# Reworking an Antibody Fv Against Immunity Protein 22, Change by Change

The target is Immunity protein 22 from Lachnospiraceae, numbered from its first residue: MADKNGTRISYVEEDYLSLWLCKTESEEVLYQYVEKDYKVDDCEEIKFQLGRDFNIYWYDEDFFEASFSDSLKGWDLLEGHSYIENLLPILKEKYQDVINDTYNGVIIFYNFKYDGNVMEIKNDKYGYFRFIGSFEYQY

The starting design is an antibody Fv, with the heavy and light chains each numbered straight through from their first residue: VH: EVQLVQSGAEVKKPGSSVKVSCKASGYTFDSSFINWVRQAPGQGLEWMGEILSSFGIEFYAQKFQGRVTITADKSTSTAYMELSSLRSEDTAVYYCARDLIEGVVFQGLDYWGQGTTVTVSS VL: DIQMTQSPSSLSASVGDRVTITCRISENIKNYFAWYQQKPGKAPKLLIYAADNLEDGVPSRFSGSGSGTDFTLTISSLQPEDFATYYCQHHLYSRLTFGQGTKLEIK

Co-folded model of the target and the binder:
């Protein structure tokens, strides 16, 4: 749905990725936030908590990555996400004072260009989640 | 009723450190950010940083990075701000303020402590 | 870098006047924006959050408007207790910045 008027918004966009950073208690809690719950039978309901918080109705589970680390921090947390590595120069130039040692998790939707109004979520069950940006990438 | 009660006034020498406390009551301490804001005499408000103790999340203003440390003690519902290497320009009233976590929308700094005057003089 | 300009820096007005204070920001910050009132010797008080939401206990003569880059605080009919300093504040990417303030004085 759009912010206030009930029109569903699709963020599907080839050659873009959308990047979140987060702080969660565990890898399990991170995945509970982003994974779809197919026990929700109402086809009009959002099936994952990240979607309820950011107003995202759908993402392609075949084009999704997440990671959690108790030890990796800052830019090291982003390493190992192949398409993110090509973006590191841009991220370091524009986001160096945003991407810091606070975060322990990464969430990436590929072929996805989020541009909604919600930029960060403080969720007392799941943790802190920050939308960093949507970036063109080479597939 | 939500209250933020700060420690008393401090007089410090240049080069020393100060640690101000902020004791919260009337709400669940873990589920809010505590922010630190200072105001020099005759000047505007200056944000220093924030902490959310439930997830160990700390953010600092770039100007204070490396000089300020914000901590929290969940067992006493108390946040602390420590500013090191004090200079005369650090003379100010220091406030703590709550940013309540409530859904997806920034709620503003809705409750403020009474302020703590820190005077740095040689 | 995000630049923020609060205008005017001071303003003289009479009881009953309509007053408008503006804040302009160099980047689109959506509605991550608030207004505060501060009286001498007191902590600031939240008036408006999320650009246009009135905080509980704040009189309805206060209103906020705008989104993105241009934000306005309006007091529709000044009362004697409204003479104070007003601050805008933006919050994006967990970086909070206050405007320089607008001192509202009795004419």
């Amino acid at each position: 749905m759009a912010d206030k008027n009930g029109t569903r918004i699709s963020y599907v966009e080839e050659d873009y990725l959308s990047l979140w950073l987060c702080k969660t208690e565990s890898e399990e809690v991170l995945y509970q936030y982003v994974e779809k719950d197919y026990k929700v039978d109402d086809c009009e309901e959002i099936k994952f908590q990240l979607g309820r918080d950011f107003n995202i109705y759908w993402y392609d589970e075949d084009f999704f990555e997440a990671s959690f680390s108790d030890s990796l921090k800052g830019w090291d947390l982003l390493e190992g996400h192949s398409y993110i590595e090509n973006l590191l120069p841009i991220l370091k130039e524009k986001y160096q004072d945003v991407i810091n040692d606070t975060y322990n998790g990464v969430i990436i939707f590929y072929n996805f260009k989020y541009d909604g109004n919600v930029m960060e979520i403080k969720n007392d069950k799941y943790g802190y989640f920050r939308f960093i940006g949507s970036f063109e990438y080479q597939y | 009723e939500v209250q933020l009660v700060q420690s008393g006034a401090e007089v410090k020498k240049p080069g020393s450190s100060v640690k101000v406390s902020c004791k919260a009551s009337g709400y669940t301490f873990d589920s809010s950010f505590i922010n630190w804001v200072r105001q020099a005499p005759g000047q505007g408000l200056e944000w220093m940083g924030e902490i959310l103790s439930s997830f160990g999340i700390e953010f600092y203003a770039q100007k204070f990075q490396g000089r300020v440390t914000i901590t929290a003690d969940k067992s006493t519902s108390t946040a602390y701000m420590e500013l090191s290497s004090l200079r005369s320009e650090d003379t100010a009233v220091y406030y703590c303020a709550r940013d309540l976590i409530e859904g997806v929308v920034f709620q503003g700094l809705d409750y403020w402590g009474q302020g703590t005057t820190v005077t740095v003089s040689s | 870098d995000i630049q923020m300009t609060q205008s005017p820096s001071s303003l003289s007005a009479s009881v009953g006047d309509r007053v408008t204070i503006t804040c302009r920001i160099s980047e689109n910050i959506k509605n991550y924006f608030a207004w505060y009132q501060q009286k001498p010797g007191k902590a600031p008080k939240l008036l408006i959050y999320a650009a246009d939401n009135l905080e509980d206990g704040v009189p309805s003569r206060f209103s906020g408007s705008g989104s993105g880059t241009d934000f306005t605080l309006t007091i529709s009919s000044l009362q004697p207790e409204d003479f104070a300093t007003y601050y805008c504040q933006h919050h994006l990417y967990s970086r909070l910045t206050f405007g320089q303030g607008t001192k509202l004085e009795i004419k």

All structures here are modelled, and every shift in binding is a computed prediction, not a laboratory measurement.

## Heavy-chain Ser32 to tyrosine, heavy-chain Gly103 to tyrosine, light-chain Tyr93 to proline

What happens with tyrosine in place of heavy-chain Ser32 (CDR-H1), tyrosine in place of heavy-chain Gly103 (CDR-H3) and proline in place of light-chain Tyr93 (CDR-L3)?

Result: Predicted binding is improved, and all three changes are carried forward. Heavy-chain Tyr32 makes no steady contact with the target, just like the serine before it. Heavy-chain Tyr103 gains slight contact with the target's Lys122, Asn123 and Asp124, where glycine had none. Light-chain Pro93 gives up the target's Val98 and Met119, meets Glu120 instead, and keeps both its contact with Arg130 and a backbone hydrogen bond to it. The added aromatic surface at heavy-chain 103 may help, but the three changes cannot be separated.

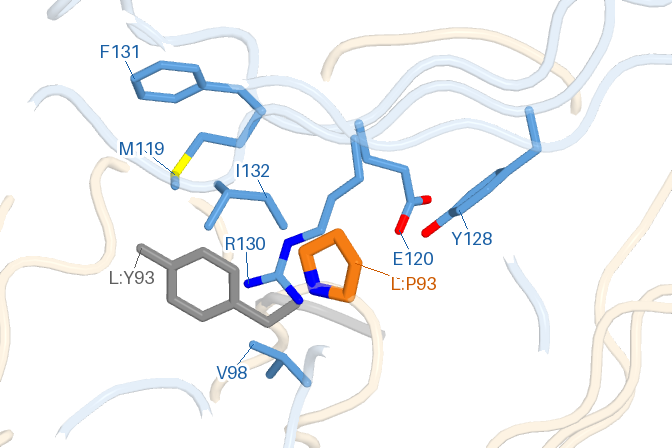
Light-chain proline in place of Tyr93, near the target's Val98, Met119, Glu120 and Arg130; the old side chain is gray, the new one orange and the target blue. Here and below, any dashes link polar atoms that lie close in one sampled model; the discussion ignores those that don't recur across predictions.

## Light-chain Ser94 to leucine

Next door in CDR-L3, light-chain Ser94 hydrogen-bonds to the target's Arg130. What does leucine in its place do?

Result: Predicted binding is essentially unchanged, so the best design so far stays as it is. Leucine loses the hydrogen bond but rests against the target's Val98 and Arg130. A likely reading is that new nonpolar contact with Val98 roughly offsets the lost polar one. Neighboring light-chain Pro93 also loses its contacts with the target's Glu120 and Arg130.

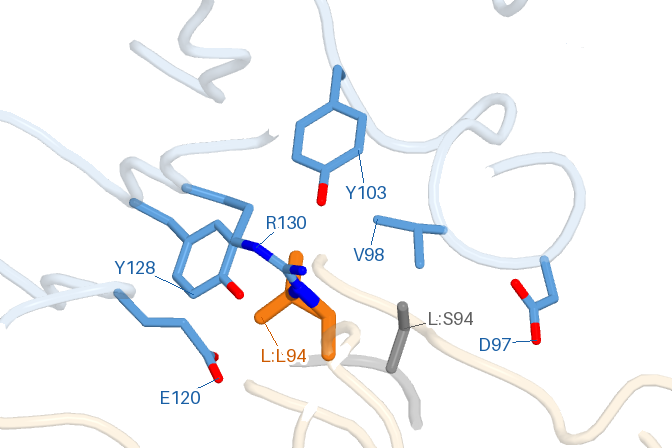
Light-chain leucine in place of Ser94, with the target's Val98 and Arg130 among the residues drawn.

## Heavy-chain Phe59 to methionine, light-chain Ser94 to asparagine

Can methionine stand in place of heavy-chain Phe59 (CDR-H2) while asparagine stands in place of light-chain Ser94?

Result: The calculation ranks this design about level with the best so far, which is kept. Heavy-chain Phe59 lies against the target's Asn100, Thr102, Tyr103 and Tyr128; methionine holds only Thr102 and Tyr128. Light-chain Asn94 keeps the hydrogen bond to Arg130 and adds others to Tyr103 and to the backbone of Val98. The polar gains on the light chain may compensate for the smaller heavy-chain contact, but the pair was never split.

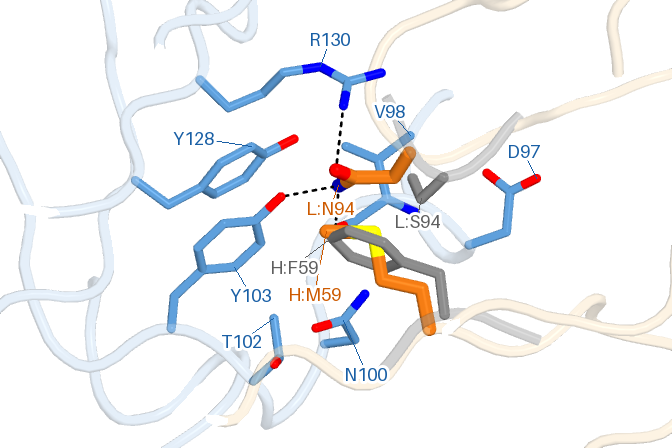
Heavy-chain methionine in place of Phe59 and light-chain asparagine in place of Ser94, near the target's Val98, Thr102, Tyr103, Tyr128 and Arg130.

## Heavy-chain Gln107 to glycine, light-chain Lys30 to tyrosine, light-chain Pro93 to aspartate

How does the best design so far respond to glycine in place of heavy-chain Gln107 (CDR-H3), tyrosine in place of light-chain Lys30 (CDR-L1) and aspartate in place of light-chain Pro93?

Result: Computed binding goes down, and none of the changes is kept. Heavy-chain position 107 has no steady target contact before or after. Light-chain Lys30 had hydrogen-bonded to the backbone of the target's Asp115 and touched Asn117 and Met119; tyrosine keeps only Met119. Light-chain Asp93 gains a salt bridge with the target's Arg130, a sensible pairing of opposite charges, yet the design as a whole still falls. The loss of the lysine's polar contact may contribute.

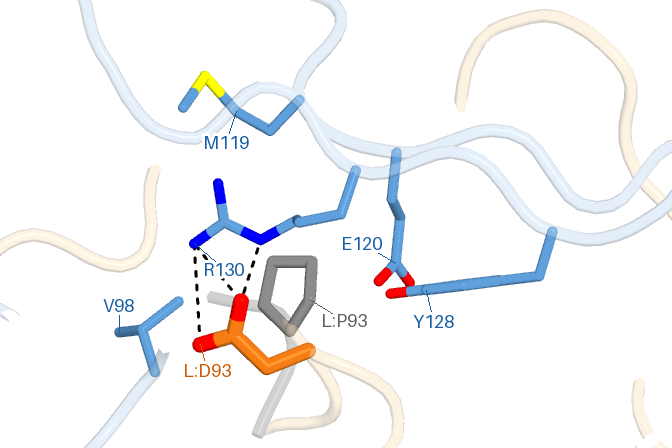
Light-chain aspartate in place of Pro93, near the target's Val98, Glu120 and Arg130.

## Heavy-chain Asp99 to alanine, heavy-chain Tyr103 to phenylalanine

In CDR-H3, what if alanine takes the place of heavy-chain Asp99 and phenylalanine the place of heavy-chain Tyr103?

Result: No real change is predicted, and the best design so far stands. Heavy-chain Asp99 has no steady contact in this design, so alanine removes nothing visible. Phenylalanine keeps a slight contact at position 103, shifting from the target's Lys122, Asn123 and Asp124 to Glu120, Ile121 and Lys122. Since both side chains are aromatic, the tyrosine's hydroxyl seems to matter little here.

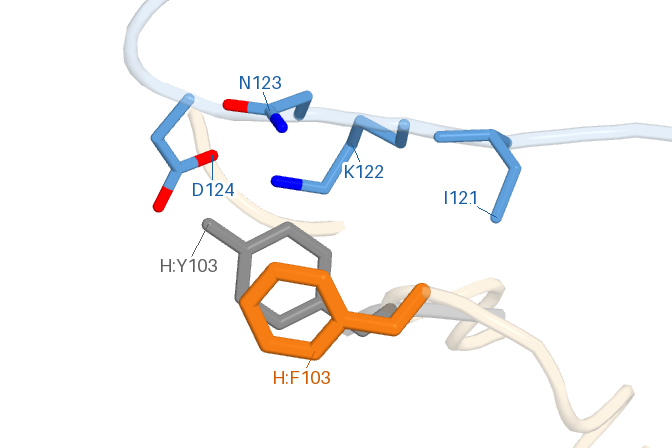
Heavy-chain phenylalanine in place of Tyr103, near the target's Ile121, Lys122, Asn123 and Asp124.

## Heavy-chain Leu52 to tryptophan, heavy-chain Glu58 to asparagine, light-chain Lys30 to asparagine

Does the interface gain from tryptophan in place of heavy-chain Leu52, asparagine in place of heavy-chain Glu58 (both CDR-H2) and asparagine in place of light-chain Lys30?

Result: This design ranks lower, and the changes are dropped. Heavy-chain Trp52 covers more of the target, adding Gly127 and Tyr128 to the leucine's contact with Lys122. Heavy-chain Asn58 keeps slight contact with Thr102 but loses Asn100. Light-chain Asn30, shorter and uncharged, loses the hydrogen bond to the backbone of the target's Asp115 and touches Asn117 and Met119 only lightly. The wider tryptophan surface evidently does not make up for the rest, though no single change can be blamed.

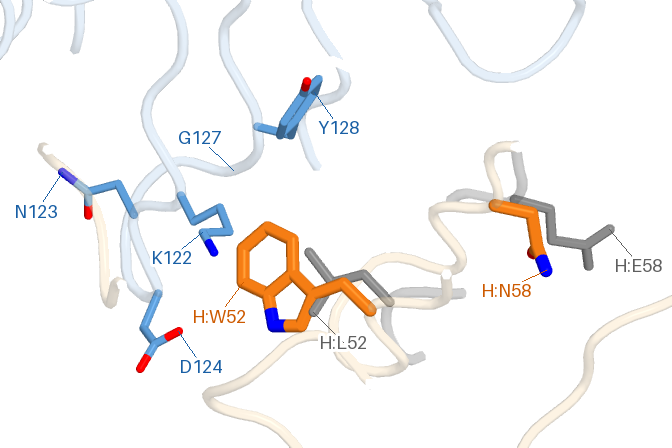
Heavy-chain tryptophan in place of Leu52 and asparagine in place of Glu58, with the target's Lys122, Gly127 and Tyr128 among the residues drawn.

## Heavy-chain Ile57 to arginine

Heavy-chain Ile57, in CDR-H2, lies against the target's Lys23 and Tyr128. What does arginine do there?

Result: The change is strongly disfavored by the calculation, and isoleucine stays. The model gives no reliable placement for this variant, so its contacts cannot be compared. One plausible reason is charge: arginine would bring a second positive group toward the target's Lys23, where a nonpolar side chain had been.

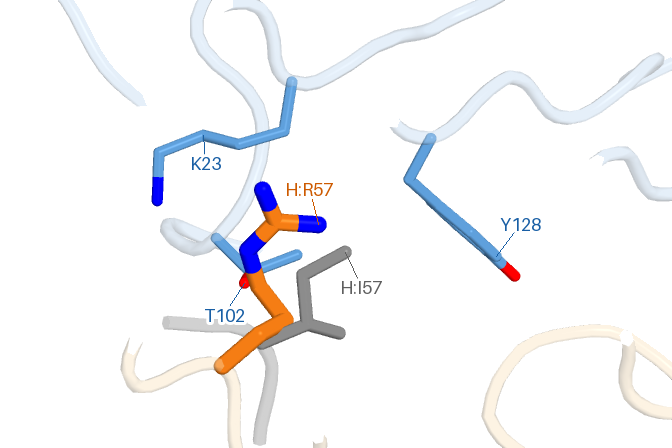
Heavy-chain arginine in place of Ile57, laid onto the earlier design's pose, near the target's Lys23, Thr102 and Tyr128.

## Light-chain Pro93 to phenylalanine, light-chain Ser94 to aspartate, light-chain Arg95 to isoleucine

What follows from rewriting three neighbors in CDR-L3, with phenylalanine in place of light-chain Pro93, aspartate in place of light-chain Ser94 and isoleucine in place of light-chain Arg95?

Result: Predicted binding is reduced, and the best design so far is unaltered. Phenylalanine reaches the target's Tyr95, Val98 and Ile132, and aspartate forms a salt bridge with Arg130. But light-chain Arg95 had made a salt bridge with the target's Asp97, and isoleucine makes no steady contact at all. Losing that charge pairing is a reasonable suspect, although the three changes arrive together.

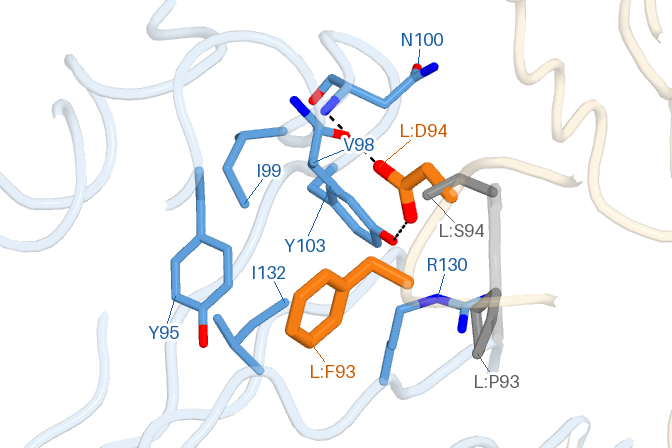
Light-chain phenylalanine in place of Pro93 and aspartate in place of Ser94, near the target's Tyr95, Val98, Asn100, Tyr103, Arg130 and Ile132.

## Heavy-chain Ile57 to valine

Back at heavy-chain position 57, what does valine do in place of Ile57?

Result: This design ranks higher, and valine is carried forward. As the only change made, it accounts for the gain. Valine touches the same target residues as isoleucine, Lys23 and Tyr128, so the local contacts do not explain the improvement. The slightly smaller nonpolar side chain may simply fit better.

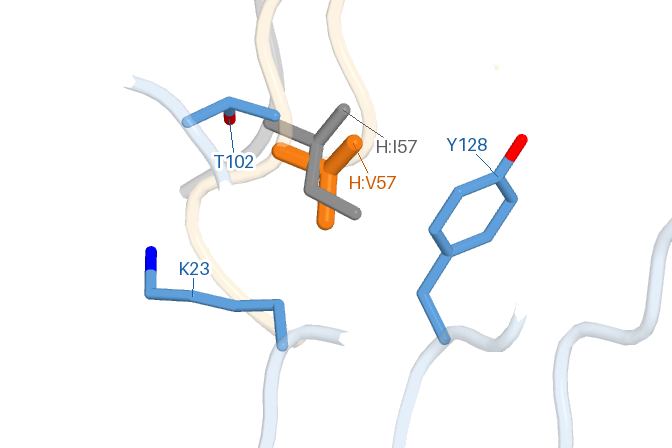
Heavy-chain valine in place of Ile57, near the target's Lys23, Thr102 and Tyr128.

## Heavy-chain Ile101 to aspartate, light-chain Pro93 to aspartate

What do two acids do together, aspartate in place of heavy-chain Ile101 (CDR-H3) and aspartate in place of light-chain Pro93?

Result: Computed binding goes up, and both changes join the best design so far. Heavy-chain Ile101 had only slight contact with the target's Lys122; Asp101 makes a backbone hydrogen bond to it. Nearby, heavy-chain Asp99 now forms a salt bridge with Lys122, and heavy-chain Val105 pairs backbone to backbone with Glu120. Light-chain Asp93 trades the target's Met119 and Arg130 for Val98. Negative charge near Lys122 probably suits the site, but the two changes are not isolated.

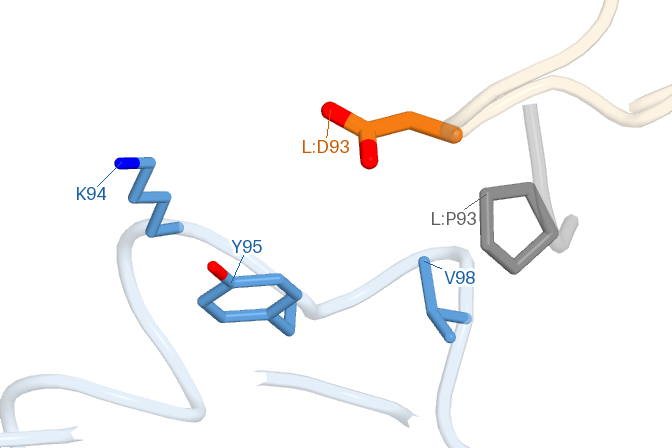
Light-chain aspartate in place of Pro93, with the old binder laid onto the new pose, near the target's Lys94, Tyr95 and Val98.

## Heavy-chain Val57 to histidine, heavy-chain Phe59 to tyrosine

Will CDR-H2 accept histidine in place of heavy-chain Val57 along with tyrosine in place of heavy-chain Phe59?

Result: Predicted binding is greatly reduced, and neither change is kept. Valine had met the target's Lys23 and Tyr128, and phenylalanine had met Asn100, Thr102, Tyr103 and Tyr128. The model offers no dependable pose for the variant, so the new contacts are unknown. Histidine is larger and more polar than valine, which may hurt, but the tyrosine's share is unresolved.

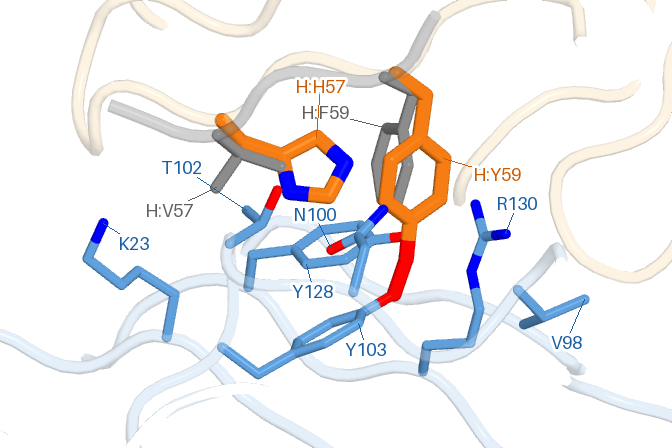
Heavy-chain histidine in place of Val57 and tyrosine in place of Phe59, with the target's Lys23, Asn100, Thr102, Tyr103 and Tyr128 among the residues drawn.

## Heavy-chain Asp101 to glycine, heavy-chain Asp110 to alanine, light-chain Lys30 to tyrosine

What is the effect of glycine in place of heavy-chain Asp101, alanine in place of heavy-chain Asp110 (also CDR-H3) and tyrosine in place of light-chain Lys30?

Result: The combination is disfavored by the calculation and is set aside. Glycine keeps the backbone hydrogen bond to the target's Lys122, but heavy-chain Asp99 loses its salt bridge there. Position 110 has no steady contact either way. Light-chain Tyr30 touches the target's Asn117, while the lysine had hydrogen-bonded to the backbone of Asp115 and Gly116. Fewer polar and charged contacts may explain the drop, with the shares unknown.

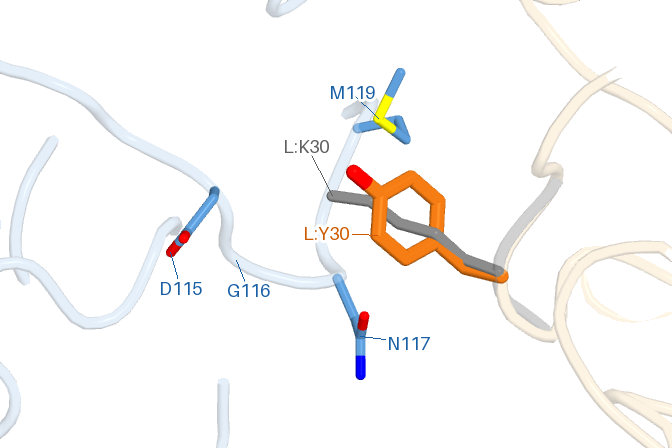
Light-chain tyrosine in place of Lys30, near the target's Asp115, Gly116, Asn117 and Met119.

## Heavy-chain Phe55 to proline, heavy-chain Gly56 to aspartate

How does the CDR-H2 tip fare with proline in place of heavy-chain Phe55 and aspartate in place of heavy-chain Gly56?

Result: Predicted binding is reduced, so phenylalanine and glycine remain. Heavy-chain Phe55 had made a backbone hydrogen bond to the target's Lys23 and rested against Asp124, Tyr126 and Gly127. Proline loses that bond along with Asp124 and Tyr126, though it touches Lys23 and Tyr128. Heavy-chain Asp56 keeps glycine's backbone hydrogen bond to Lys23. The loss of aromatic surface beside Tyr126 is a likely factor, not a proven one.

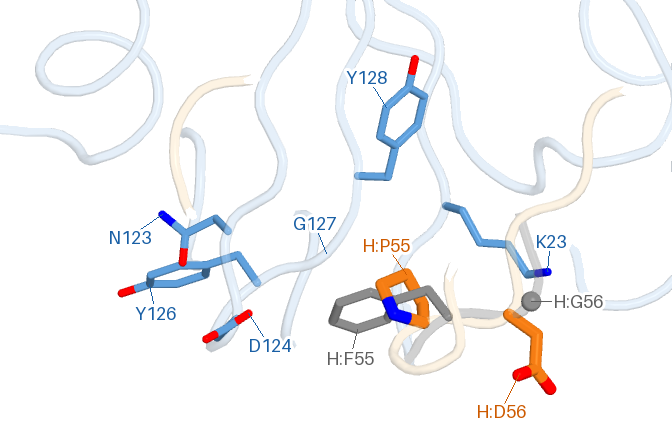
Heavy-chain proline in place of Phe55 and aspartate in place of Gly56, near the target's Lys23, Asp124, Tyr126, Gly127 and Tyr128.

## Heavy-chain Val104 to histidine, heavy-chain Val105 to tryptophan, light-chain Tyr32 to asparagine

What if histidine replaces heavy-chain Val104, tryptophan replaces heavy-chain Val105 (both CDR-H3) and asparagine replaces light-chain Tyr32 (CDR-L1)?

Result: Computed binding goes down sharply, and all three are rejected. Histidine still meets the target's Ile121. Tryptophan touches Val118 and Glu120, but the backbone pairing with Glu120 is gone. Light-chain Tyr32 had hydrogen-bonded to the backbone of the target's Asn117 and Met119 and lain against Met119; asparagine leaves only slight contact. The bulk of tryptophan may disturb the pairing, but the blame cannot be divided.

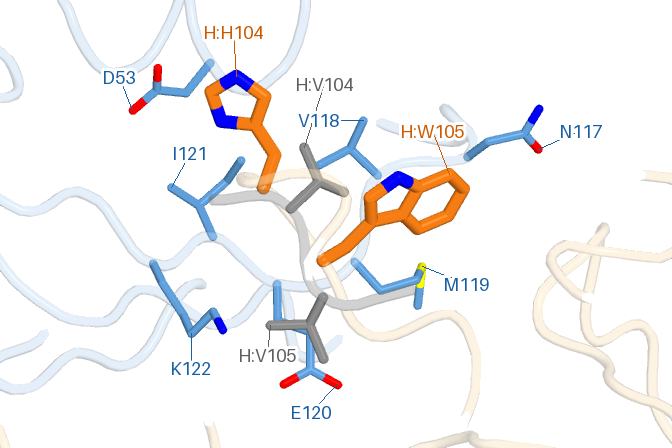
Heavy-chain histidine in place of Val104 and tryptophan in place of Val105, near the target's Val118, Met119, Glu120, Ile121 and Lys122.

## Light-chain Tyr32 to leucine

And if leucine alone takes the place of light-chain Tyr32?

Result: Predicted binding is about the same, and tyrosine is retained. Leucine loses the hydrogen bonds to the backbone of the target's Asn117 and Met119 but still lies against Met119. Nonpolar contact with Met119 may therefore be enough at this position.

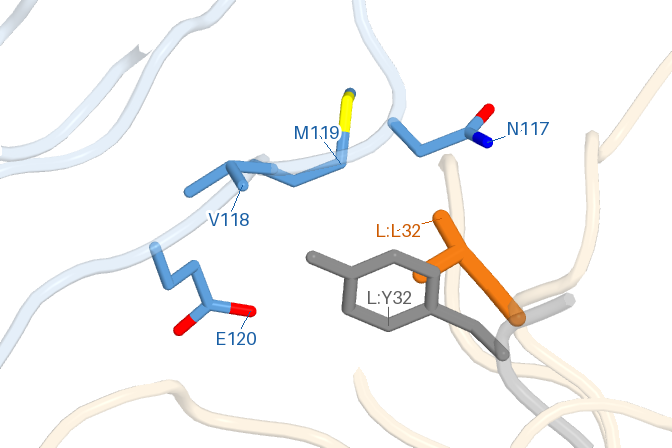
Light-chain leucine in place of Tyr32, near the target's Asn117, Val118, Met119 and Glu120.

## The best design overall

The best design carries heavy-chain Tyr32, Val57, Asp101 and Tyr103 and light-chain Asp93, and is predicted to bind far better than the start: VH: EVQLVQSGAEVKKPGSSVKVSCKASGYTFDSYFINWVRQAPGQGLEWMGEILSSFGVEFYAQKFQGRVTITADKSTSTAYMELSSLRSEDTAVYYCARDLDEYVVFQGLDYWGQGTTVTVSS VL: DIQMTQSPSSLSASVGDRVTITCRISENIKNYFAWYQQKPGKAPKLLIYAADNLEDGVPSRFSGSGSGTDFTLTISSLQPEDFATYYCQHHLDSRLTFGQGTKLEIK

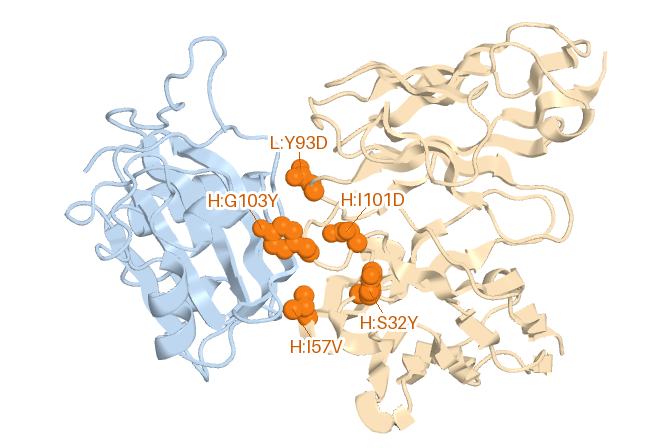
The whole final complex, with the target pale blue, the binder pale orange and the side chains that differ from the start shown as orange spheres.

## What Immunity protein 22 wants from a binder

The predictions favor a compact nonpolar side chain at heavy-chain 57, against the target's Lys23 and Tyr128. Valine is the clearest gain, arginine alone is a severe loss, and histidine fails in company. Around it, they favor keeping Phe55 and Phe59 for their aromatic contact, although methionine at 59 is tolerated in one pairing.

Opposite the target's Lys122, acidic residues in CDR-H3 look suitable, but their salt bridge is not clearly decisive: Asp99 loses it in the last design at no predicted cost. An aromatic at heavy-chain 103 and a small Val105, paired with Glu120, also appear worth keeping.

On the light chain, Lys30 deserves caution, since every design that replaces it ranks lower, always alongside other changes. Position 32 seems to need nonpolar contact with Met119. Position 94 is permissive, and aspartate at 93 depends on its companions. Best avoided are positive charge near Lys23 and added bulk that costs established contacts.